Reshaping a nanobody against an archaeal leucine-rich repeat protein

Our target is a leucine-rich repeat domain-containing protein from Archaea: MELVTYRGEQISKQEAYALWKIEEQINEVPEFIIEGHQVVRLNLANASLHDLKLLTPLTHLKKLHLRYTAVDDLSPLTPLTNLQELHLGGTSVSDISPLRELKQLRYLGLRYTYVSDVAPLKDLPHLELVDLVGTMVPKRDAKLDELRSKGVEVII

Our starting binder is a nanobody of 119 residues: QVQLVESGGGLVQPGGSLRLSCAASGSSGRLLRVGWYRQAPGEQRESVASMDAAGKAAYADSVKGRFTISRDNAKNTVALQMNSLKPEDTAVYYCHAIYYIRGVPYEYWGQGTQVTVSS

Here is the predicted structure of the unmutated complex.
Amino acid sequence: MELVTYRGEQISKQEAYALWKIEEQINEVPEFIIEGHQVVRLNLANASLHDLKLLTPLTHLKKLHLRYTAVDDLSPLTPLTNLQELHLGGTSVSDISPLRELKQLRYLGLRYTYVSDVAPLKDLPHLELVDLVGTMVPKRDAKLDELRSKGVEVII
Amino acid sequence: QVQLVESGGGLVQPGGSLRLSCAASGSSGRLLRVGWYRQAPGEQRESVASMDAAGKAAYADSVKGRFTISRDNAKNTVALQMNSLKPEDTAVYYCHAIYYIRGVPYEYWGQGTQVTVSS
Repeated sequence: MELVTYRGEQISKQEAYALWKIEEQINEVPEFIIEGHQVVRLNLANASLHDLKLLTPLTHLKKLHLRYTAVDDLSPLTPLTNLQELHLGGTSVSDISPLRELKQLRYLGLRYTYVSDVAPLKDLPHLELVDLVGTMVPKRDAKLDELRSKGVEVII
Repeated sequence: QVQLVESGGGLVQPGGSLRLSCAASGSSGRLLRVGWYRQAPGEQRESVASMDAAGKAAYADSVKGRFTISRDNAKNTVALQMNSLKPEDTAVYYCHAIYYIRGVPYEYWGQGTQVTVSS
């Protein structure tokens, strides 16, 4: 694994390059945490981020914070299969079908998004909590009861 | 401080129409989202329609095709045109807004306006 220095940290070359491209788009240094020279947590809340394709090289991410960004297309997240926590509150997200592939998810924040269909979450084996406050999901949706029966805490 | 004032509620027959309006005042922050919620007696509050800062709108499935949210940035108002009203639309309707003020999102709620759809 080739290492380079990014903002004082030794990071794999591929991931450091991704962080530089992200920094270029948001015009600030992204907040990140590394383990074993790989980015495992990235906090881009409130950043001027609109293109999630920039994140596709960060395949070791466990925690990703995107609250109050302009993101809406989640398809670039499908390769990020190590994600355990994903926070999308206040974004324009409506289609969460890409999250079906994120089998490690434990915590999912969707408050104040346009989400109306939680079907993609039904087979996530480790999901512990989903926050649906202020979404378009009906509070009496039968799919919510299905999630609760599997032990998922549903905040709505 | 932001203040939201709703108007336009009332009593209407099934199949009728109403137009709700919400005027916002006192904001110095950036508007992130504005919309309408409703709450029927004995029920939890639910989202009806929402619009983000770019003007992208979203609707609950139960109202799609019948309700239209619109915004007038010059007058700092948001409206909900409600057509083809049904008895199950009977509720108190609340204006809701999220403003980003000095890096922090704040929620604001109106006092609510009653909509009653009765034969």

The site lies on the target's loops and features the tyrosines Y68, Y112 and Y114. The binder's CDR1 loop reaches all of them, while CDR2 lies against Y114 and CDR3 covers N46, Y68 and Y112. Numbering runs sequentially along each chain, rather than by an antibody scheme.

Every verdict on binding, like every structure here, comes from computation rather than measurement. Each candidate makes one or two swaps in the best design so far, which we call the template.

We begin with D52Y, which is predicted to destabilize the complex. In CDR2, D52 hydrogen-bonds to target S92 and, through the backbone, to target Y114. A bulky ring may not fit this polar spot, but the candidate cannot be placed reliably, so its contacts are unknown.

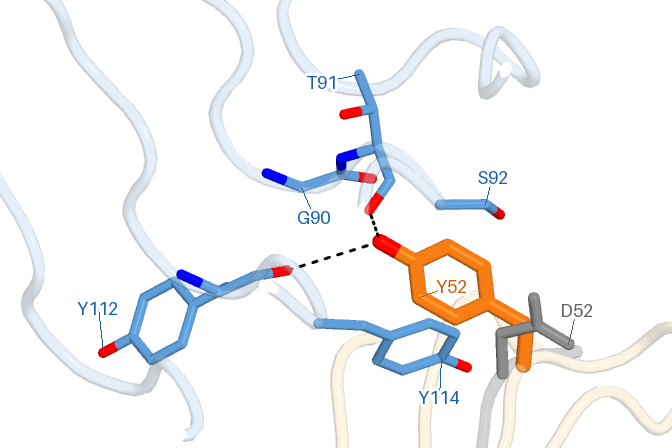
D52Y near target S92 and Y114, with the old side chain gray, the new one orange and target residues blue. The close-ups each come from a single predicted structure, whose polar contacts are dashed; the text follows the consensus of the predictions, so the two can differ.

S50T is expected to reduce affinity. The binder's S50, also in CDR2, rests against target Y114. Threonine adds only a methyl group, yet the binding position becomes uncertain, suggesting little spare room beside that ring.

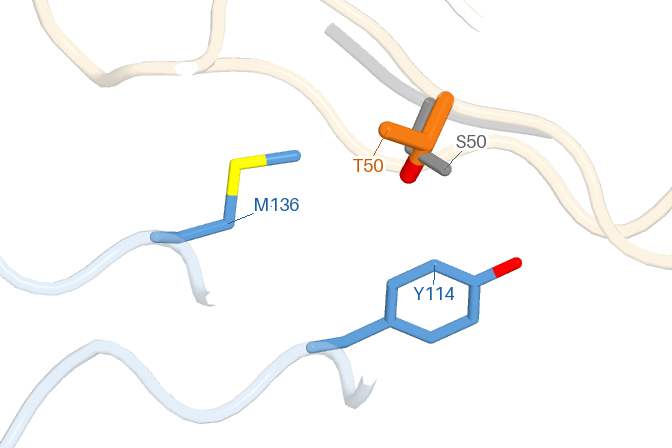
S50T beside target Y114 and M136.

For G103S+E107N, the prediction is a less stable complex. In CDR3, G103 only grazes target N46, whereas E107 lies against target Y112 and hydrogen-bonds to it. The shorter, neutral asparagine might lose that bond, but we have no dependable structure and cannot separate the swaps.

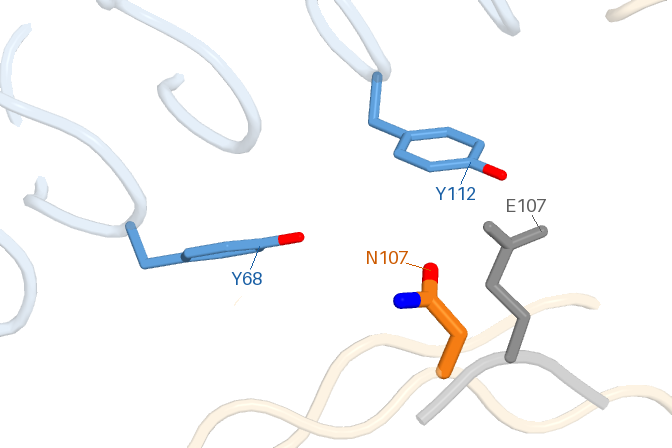
E107N with target Y68 and Y112.

D52Q+A58M lowers the expected affinity. Both swaps lengthen CDR2 residues that meet target Y114, D52 through a backbone bond and A58 through packing. Crowding is plausible, although no clear arrangement emerges to confirm it.

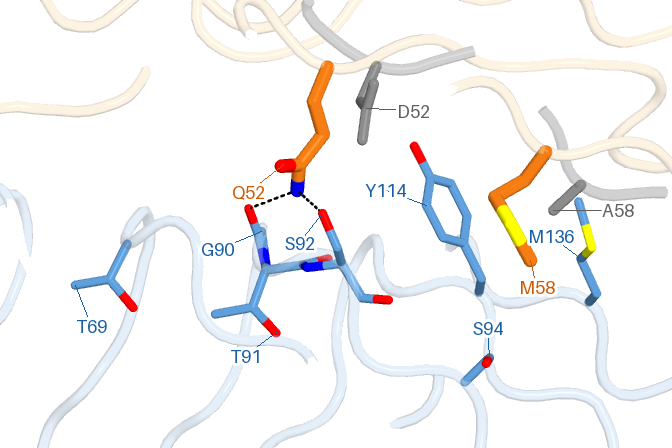
D52Q+A58M around target S92, Y114 and M136.

L32I+P105N is predicted to stabilize the complex and becomes the template. In CDR1, isoleucine sits against target Y68 as leucine did. In CDR3, asparagine keeps proline's contact with that ring and adds a hydrogen bond to target N46, something proline's side chain cannot offer. Meanwhile, binder I98 gains contact with Y68, and binder Y100 loses its bond to N46. The new amide may help, but the credit belongs to the pair.

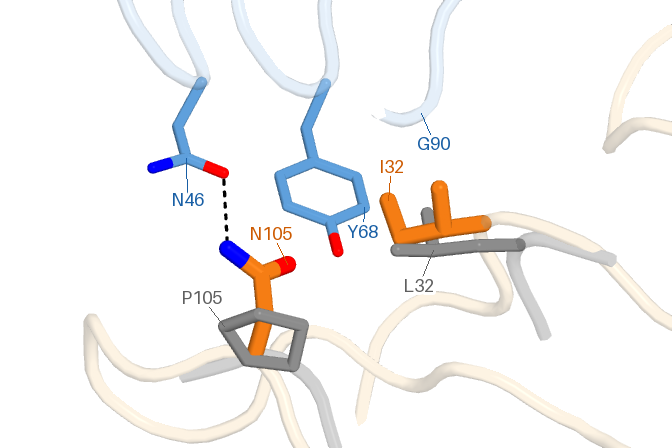
L32I+P105N near target N46, Y68 and G90.

With I32T+R33F, we expect reduced affinity. Binder I32 leans on target Y68, while binder R33 lies against target Y112 and Y114 and bonds to the Y112 backbone. Threonine offers less nonpolar surface, and phenylalanine's ring cannot supply that bond. Either could matter, and the candidate's placement is unresolved.

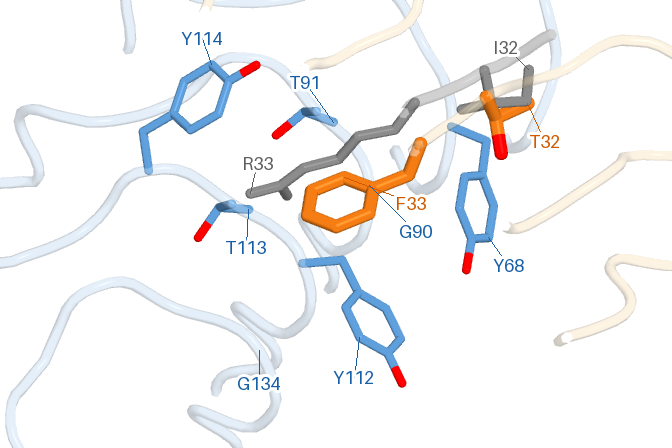
I32T+R33F among target Y68, Y112 and Y114.

I32R is expected to enhance affinity greatly, and we carry it forward. Arginine preserves the packing against target Y68 and adds a hydrogen bond to target N46. Its long stem presumably does isoleucine's job while its polar tip reaches a partner that isoleucine cannot bond to. Here the gain belongs to a single swap.

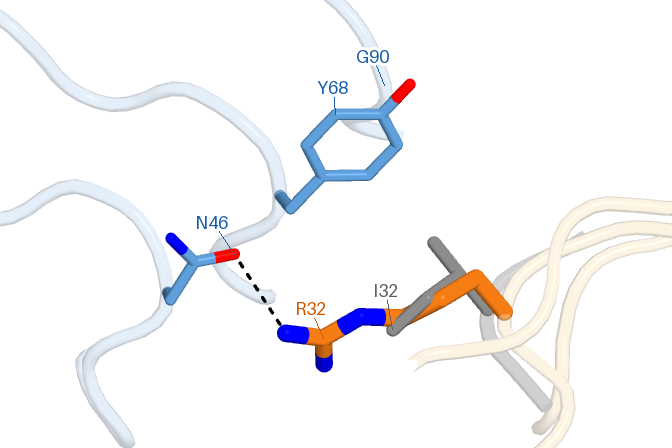
I32R with target N46, Y68 and G90.

R33N+K56L is predicted to destabilize the complex severely. In this template, binder R33 hydrogen-bonds to target Y114 and to the backbone of target G90, T91 and Y112. K56, in CDR2, forms a salt bridge with target D72 and bonds to the backbone of target S92. The candidate has no trustworthy placement, but both replacements give up reach and positive charge, which probably undermines these links.

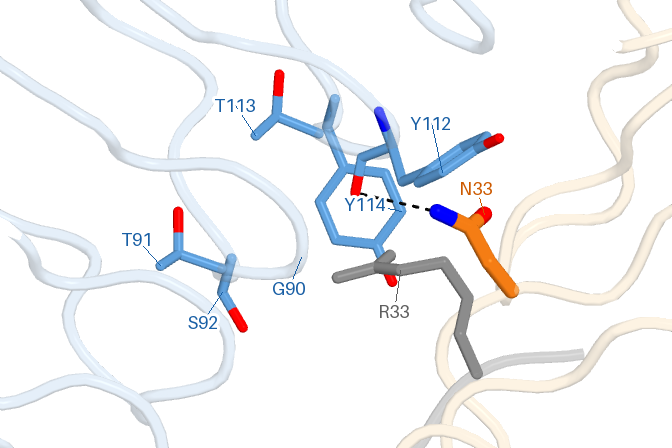
R33N near target G90, T91, Y112 and Y114.

Y59K leaves predicted affinity about the same, so the template keeps Y59. Either residue at this CDR2 position merely brushes target M136, which may explain the indifference. Binder K56 picks up packing against target S92, without evident benefit.

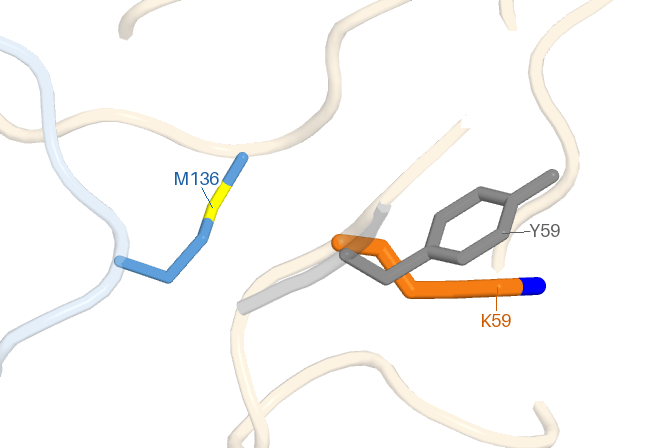
Y59K beside target M136.

For A58I+E107K, expected affinity falls sharply. Binder A58 fits against target Y114 and M136, where isoleucine may be too bulky. At binder position 107, lysine reverses the charge and cannot accept a hydrogen bond from target Y112 as glutamate can. The modelled arrangement is too uncertain to favor either explanation.

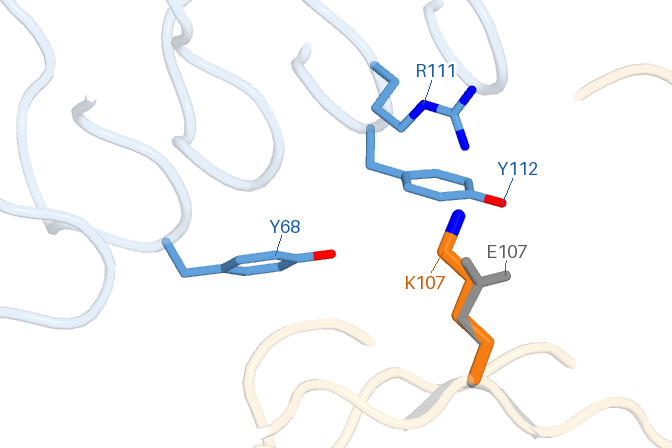
E107K, laid onto the earlier design's pose, with target Y68, R111 and Y112.

R33K+N105D is predicted to destabilize the complex greatly. These swaps look conservative, but lysine lacks the broad, flat group that lets arginine bond along the target backbone. Aspartate, in turn, loses the donor group that binder N105 can offer target N46. Without a reliable structure, both remain suspects.

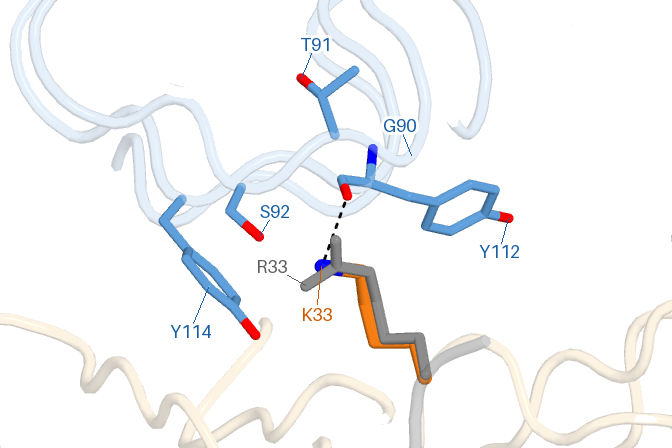
R33K among target G90, T91, Y112 and Y114.

N105Y brings a large drop in expected affinity. Tyrosine still lies against target Y68, but the hydrogen bond to target N46 disappears, as does binder K56's bond to the target S92 backbone. We can infer that packing alone does not replace what asparagine does here.

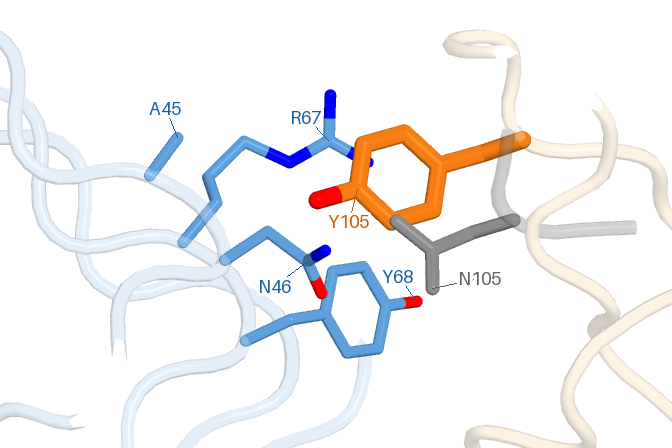
N105Y near target N46, R67 and Y68.

M51Y+A58G is predicted to stabilize the complex, giving us a new template. Binder position 51 hardly reaches target Y114 before or after, and glycine gives up most of alanine's contact with target Y114 and M136. The added contacts appear elsewhere in CDR2: D52 gains packing and a further hydrogen bond with Y114, and K56 settles against target S92. Perhaps removing the methyl lets the loop sit more snugly, though either swap could be responsible.

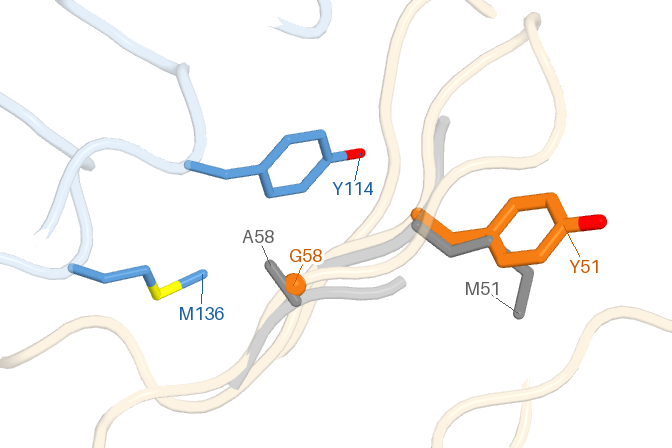
M51Y+A58G beside target Y114 and M136.

We expect N105P+Y106Q to reduce affinity substantially. Proline retains contact with target Y68, which binder Y100 now also meets, but forfeits the bond to target N46. Binder position 106 has no lasting target contact in either form. The lost bond echoes N105Y, although Y106Q could act indirectly on the loop.

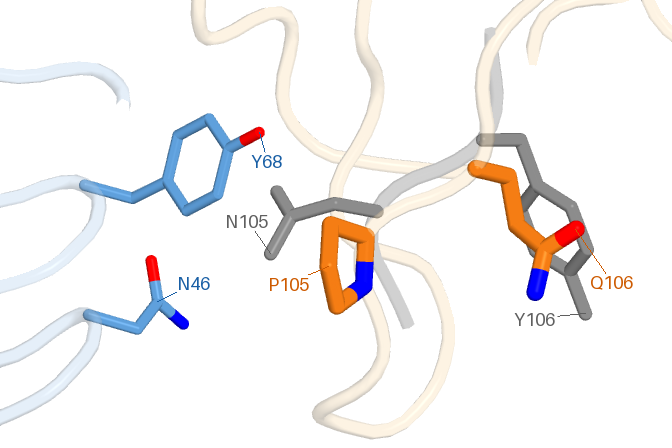
N105P+Y106Q with target N46 and Y68.

R33E+G58R makes the predicted complex far less stable. Glutamate puts negative charge where binder R33 bonds to the backbone of target T91 and Y112, presumably through their carbonyl oxygens. The new arginine adds bulk near target Y114 and M136. Repulsion and crowding are both reasonable guesses, since no convincing binding geometry emerges.

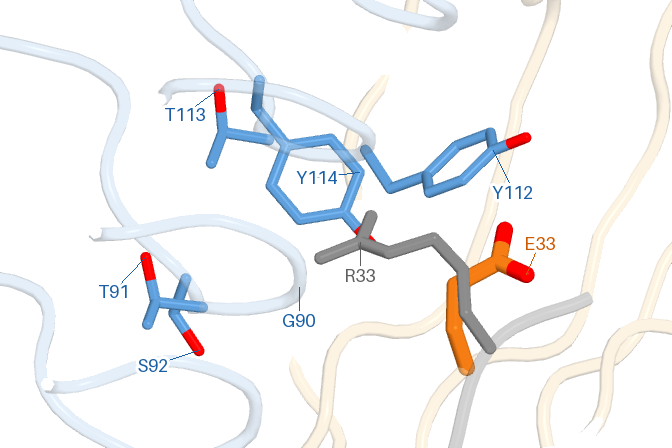
R33E near target T91, Y112 and Y114.

R33S, on its own, is expected to reduce affinity greatly. Serine seems too short to bridge the target backbone and the rings of Y112 and Y114 as arginine does. Although its contacts are uncertain, this candidate shows that replacing R33 is enough for a large predicted loss.

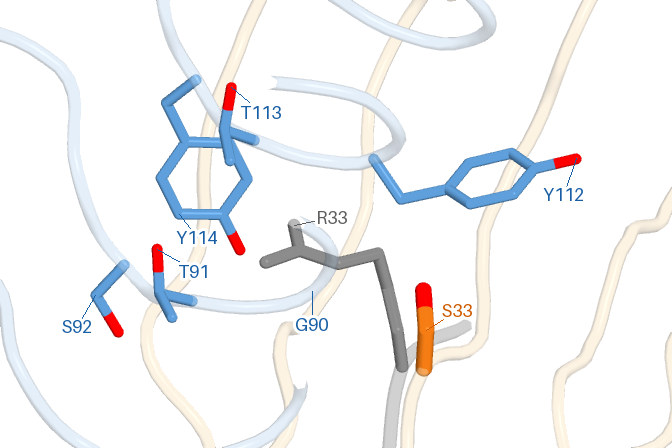
R33S with target T91, Y112 and Y114.

R33L is predicted to destabilize the complex strongly. Leucine still touches target Y112, but arginine's hydrogen bonds and its packing against target Y114 are gone. Farther away, binder E43 loses its salt bridge to target R140, and binder K56 loses packing with target S92 and a bond to target S94. Nonpolar contact alone appears insufficient to seat the binder in the same way.

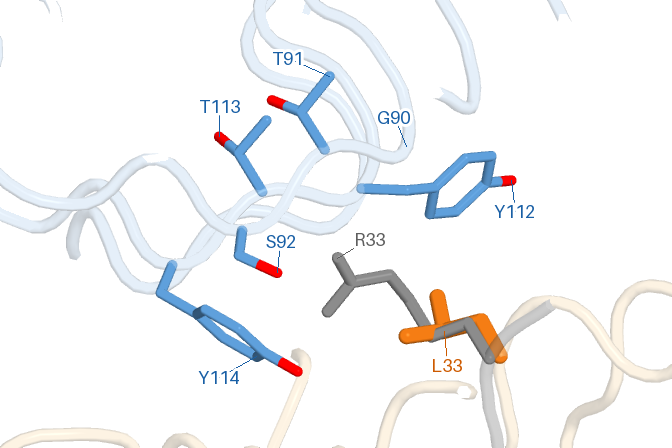
R33L among target T91, Y112 and Y114.

With D52S+H96N, expected affinity is much lower. Serine keeps the bond to target S92 and the backbone bond to target Y114, but loses aspartate's other contacts with that tyrosine. In CDR3, asparagine drops histidine's packing against target Y112, and E107 stops packing there too. Binder K56 also loses its bonds to target S92 and S94. The losses span both loops, so we cannot assign them to one swap.

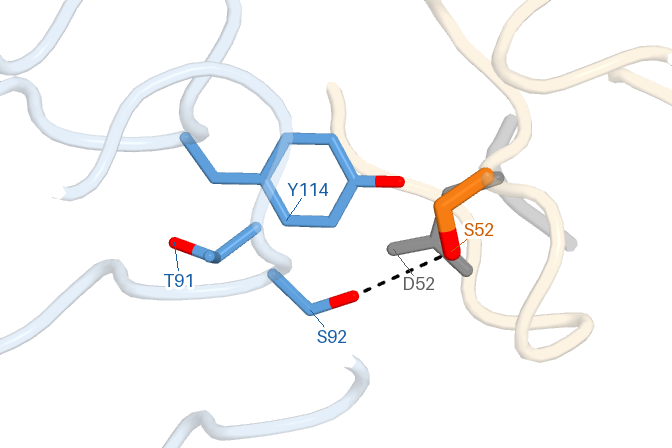
D52S beside target T91, S92 and Y114.

The best design overall carries L32R+M51Y+A58G+P105N and is predicted to form a far more stable complex than the start: QVQLVESGGGLVQPGGSLRLSCAASGSSGRLRRVGWYRQAPGEQRESVASYDAAGKAGYADSVKGRFTISRDNAKNTVALQMNSLKPEDTAVYYCHAIYYIRGVNYEYWGQGTQVTVSS

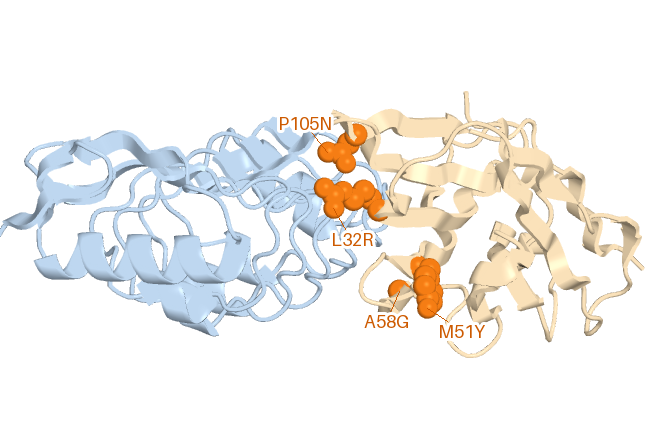
The whole final complex, with the target pale blue, the binder pale orange and side chains that differ from the start as orange spheres.

So what does this target want from a binder? Around its N46 and Y68, the predictions favor side chains that both pack and hydrogen-bond: arginine at binder position 32 and asparagine at 105. At binder position 33 they favor arginine, which links the target backbone with Y112 and Y114. Serine and leucine each fare far worse there, and every pair that replaces this arginine also loses.

In CDR2, the predictions favor D52 against target S92 and Y114, with a small serine at 50. Evidence from paired swaps is less certain, but it supports binder K56 opposite target D72, binder G58 together with Y51, and binder H96 and E107 against target Y112. The binder's I98 and Y100, and its framework residues Y37, E43 and Q44, also make contact but remain untested. The predictions argue against adding bulk at binder positions 50, 52 and probably 58, and against trading a hydrogen-bonding side chain for one that only packs.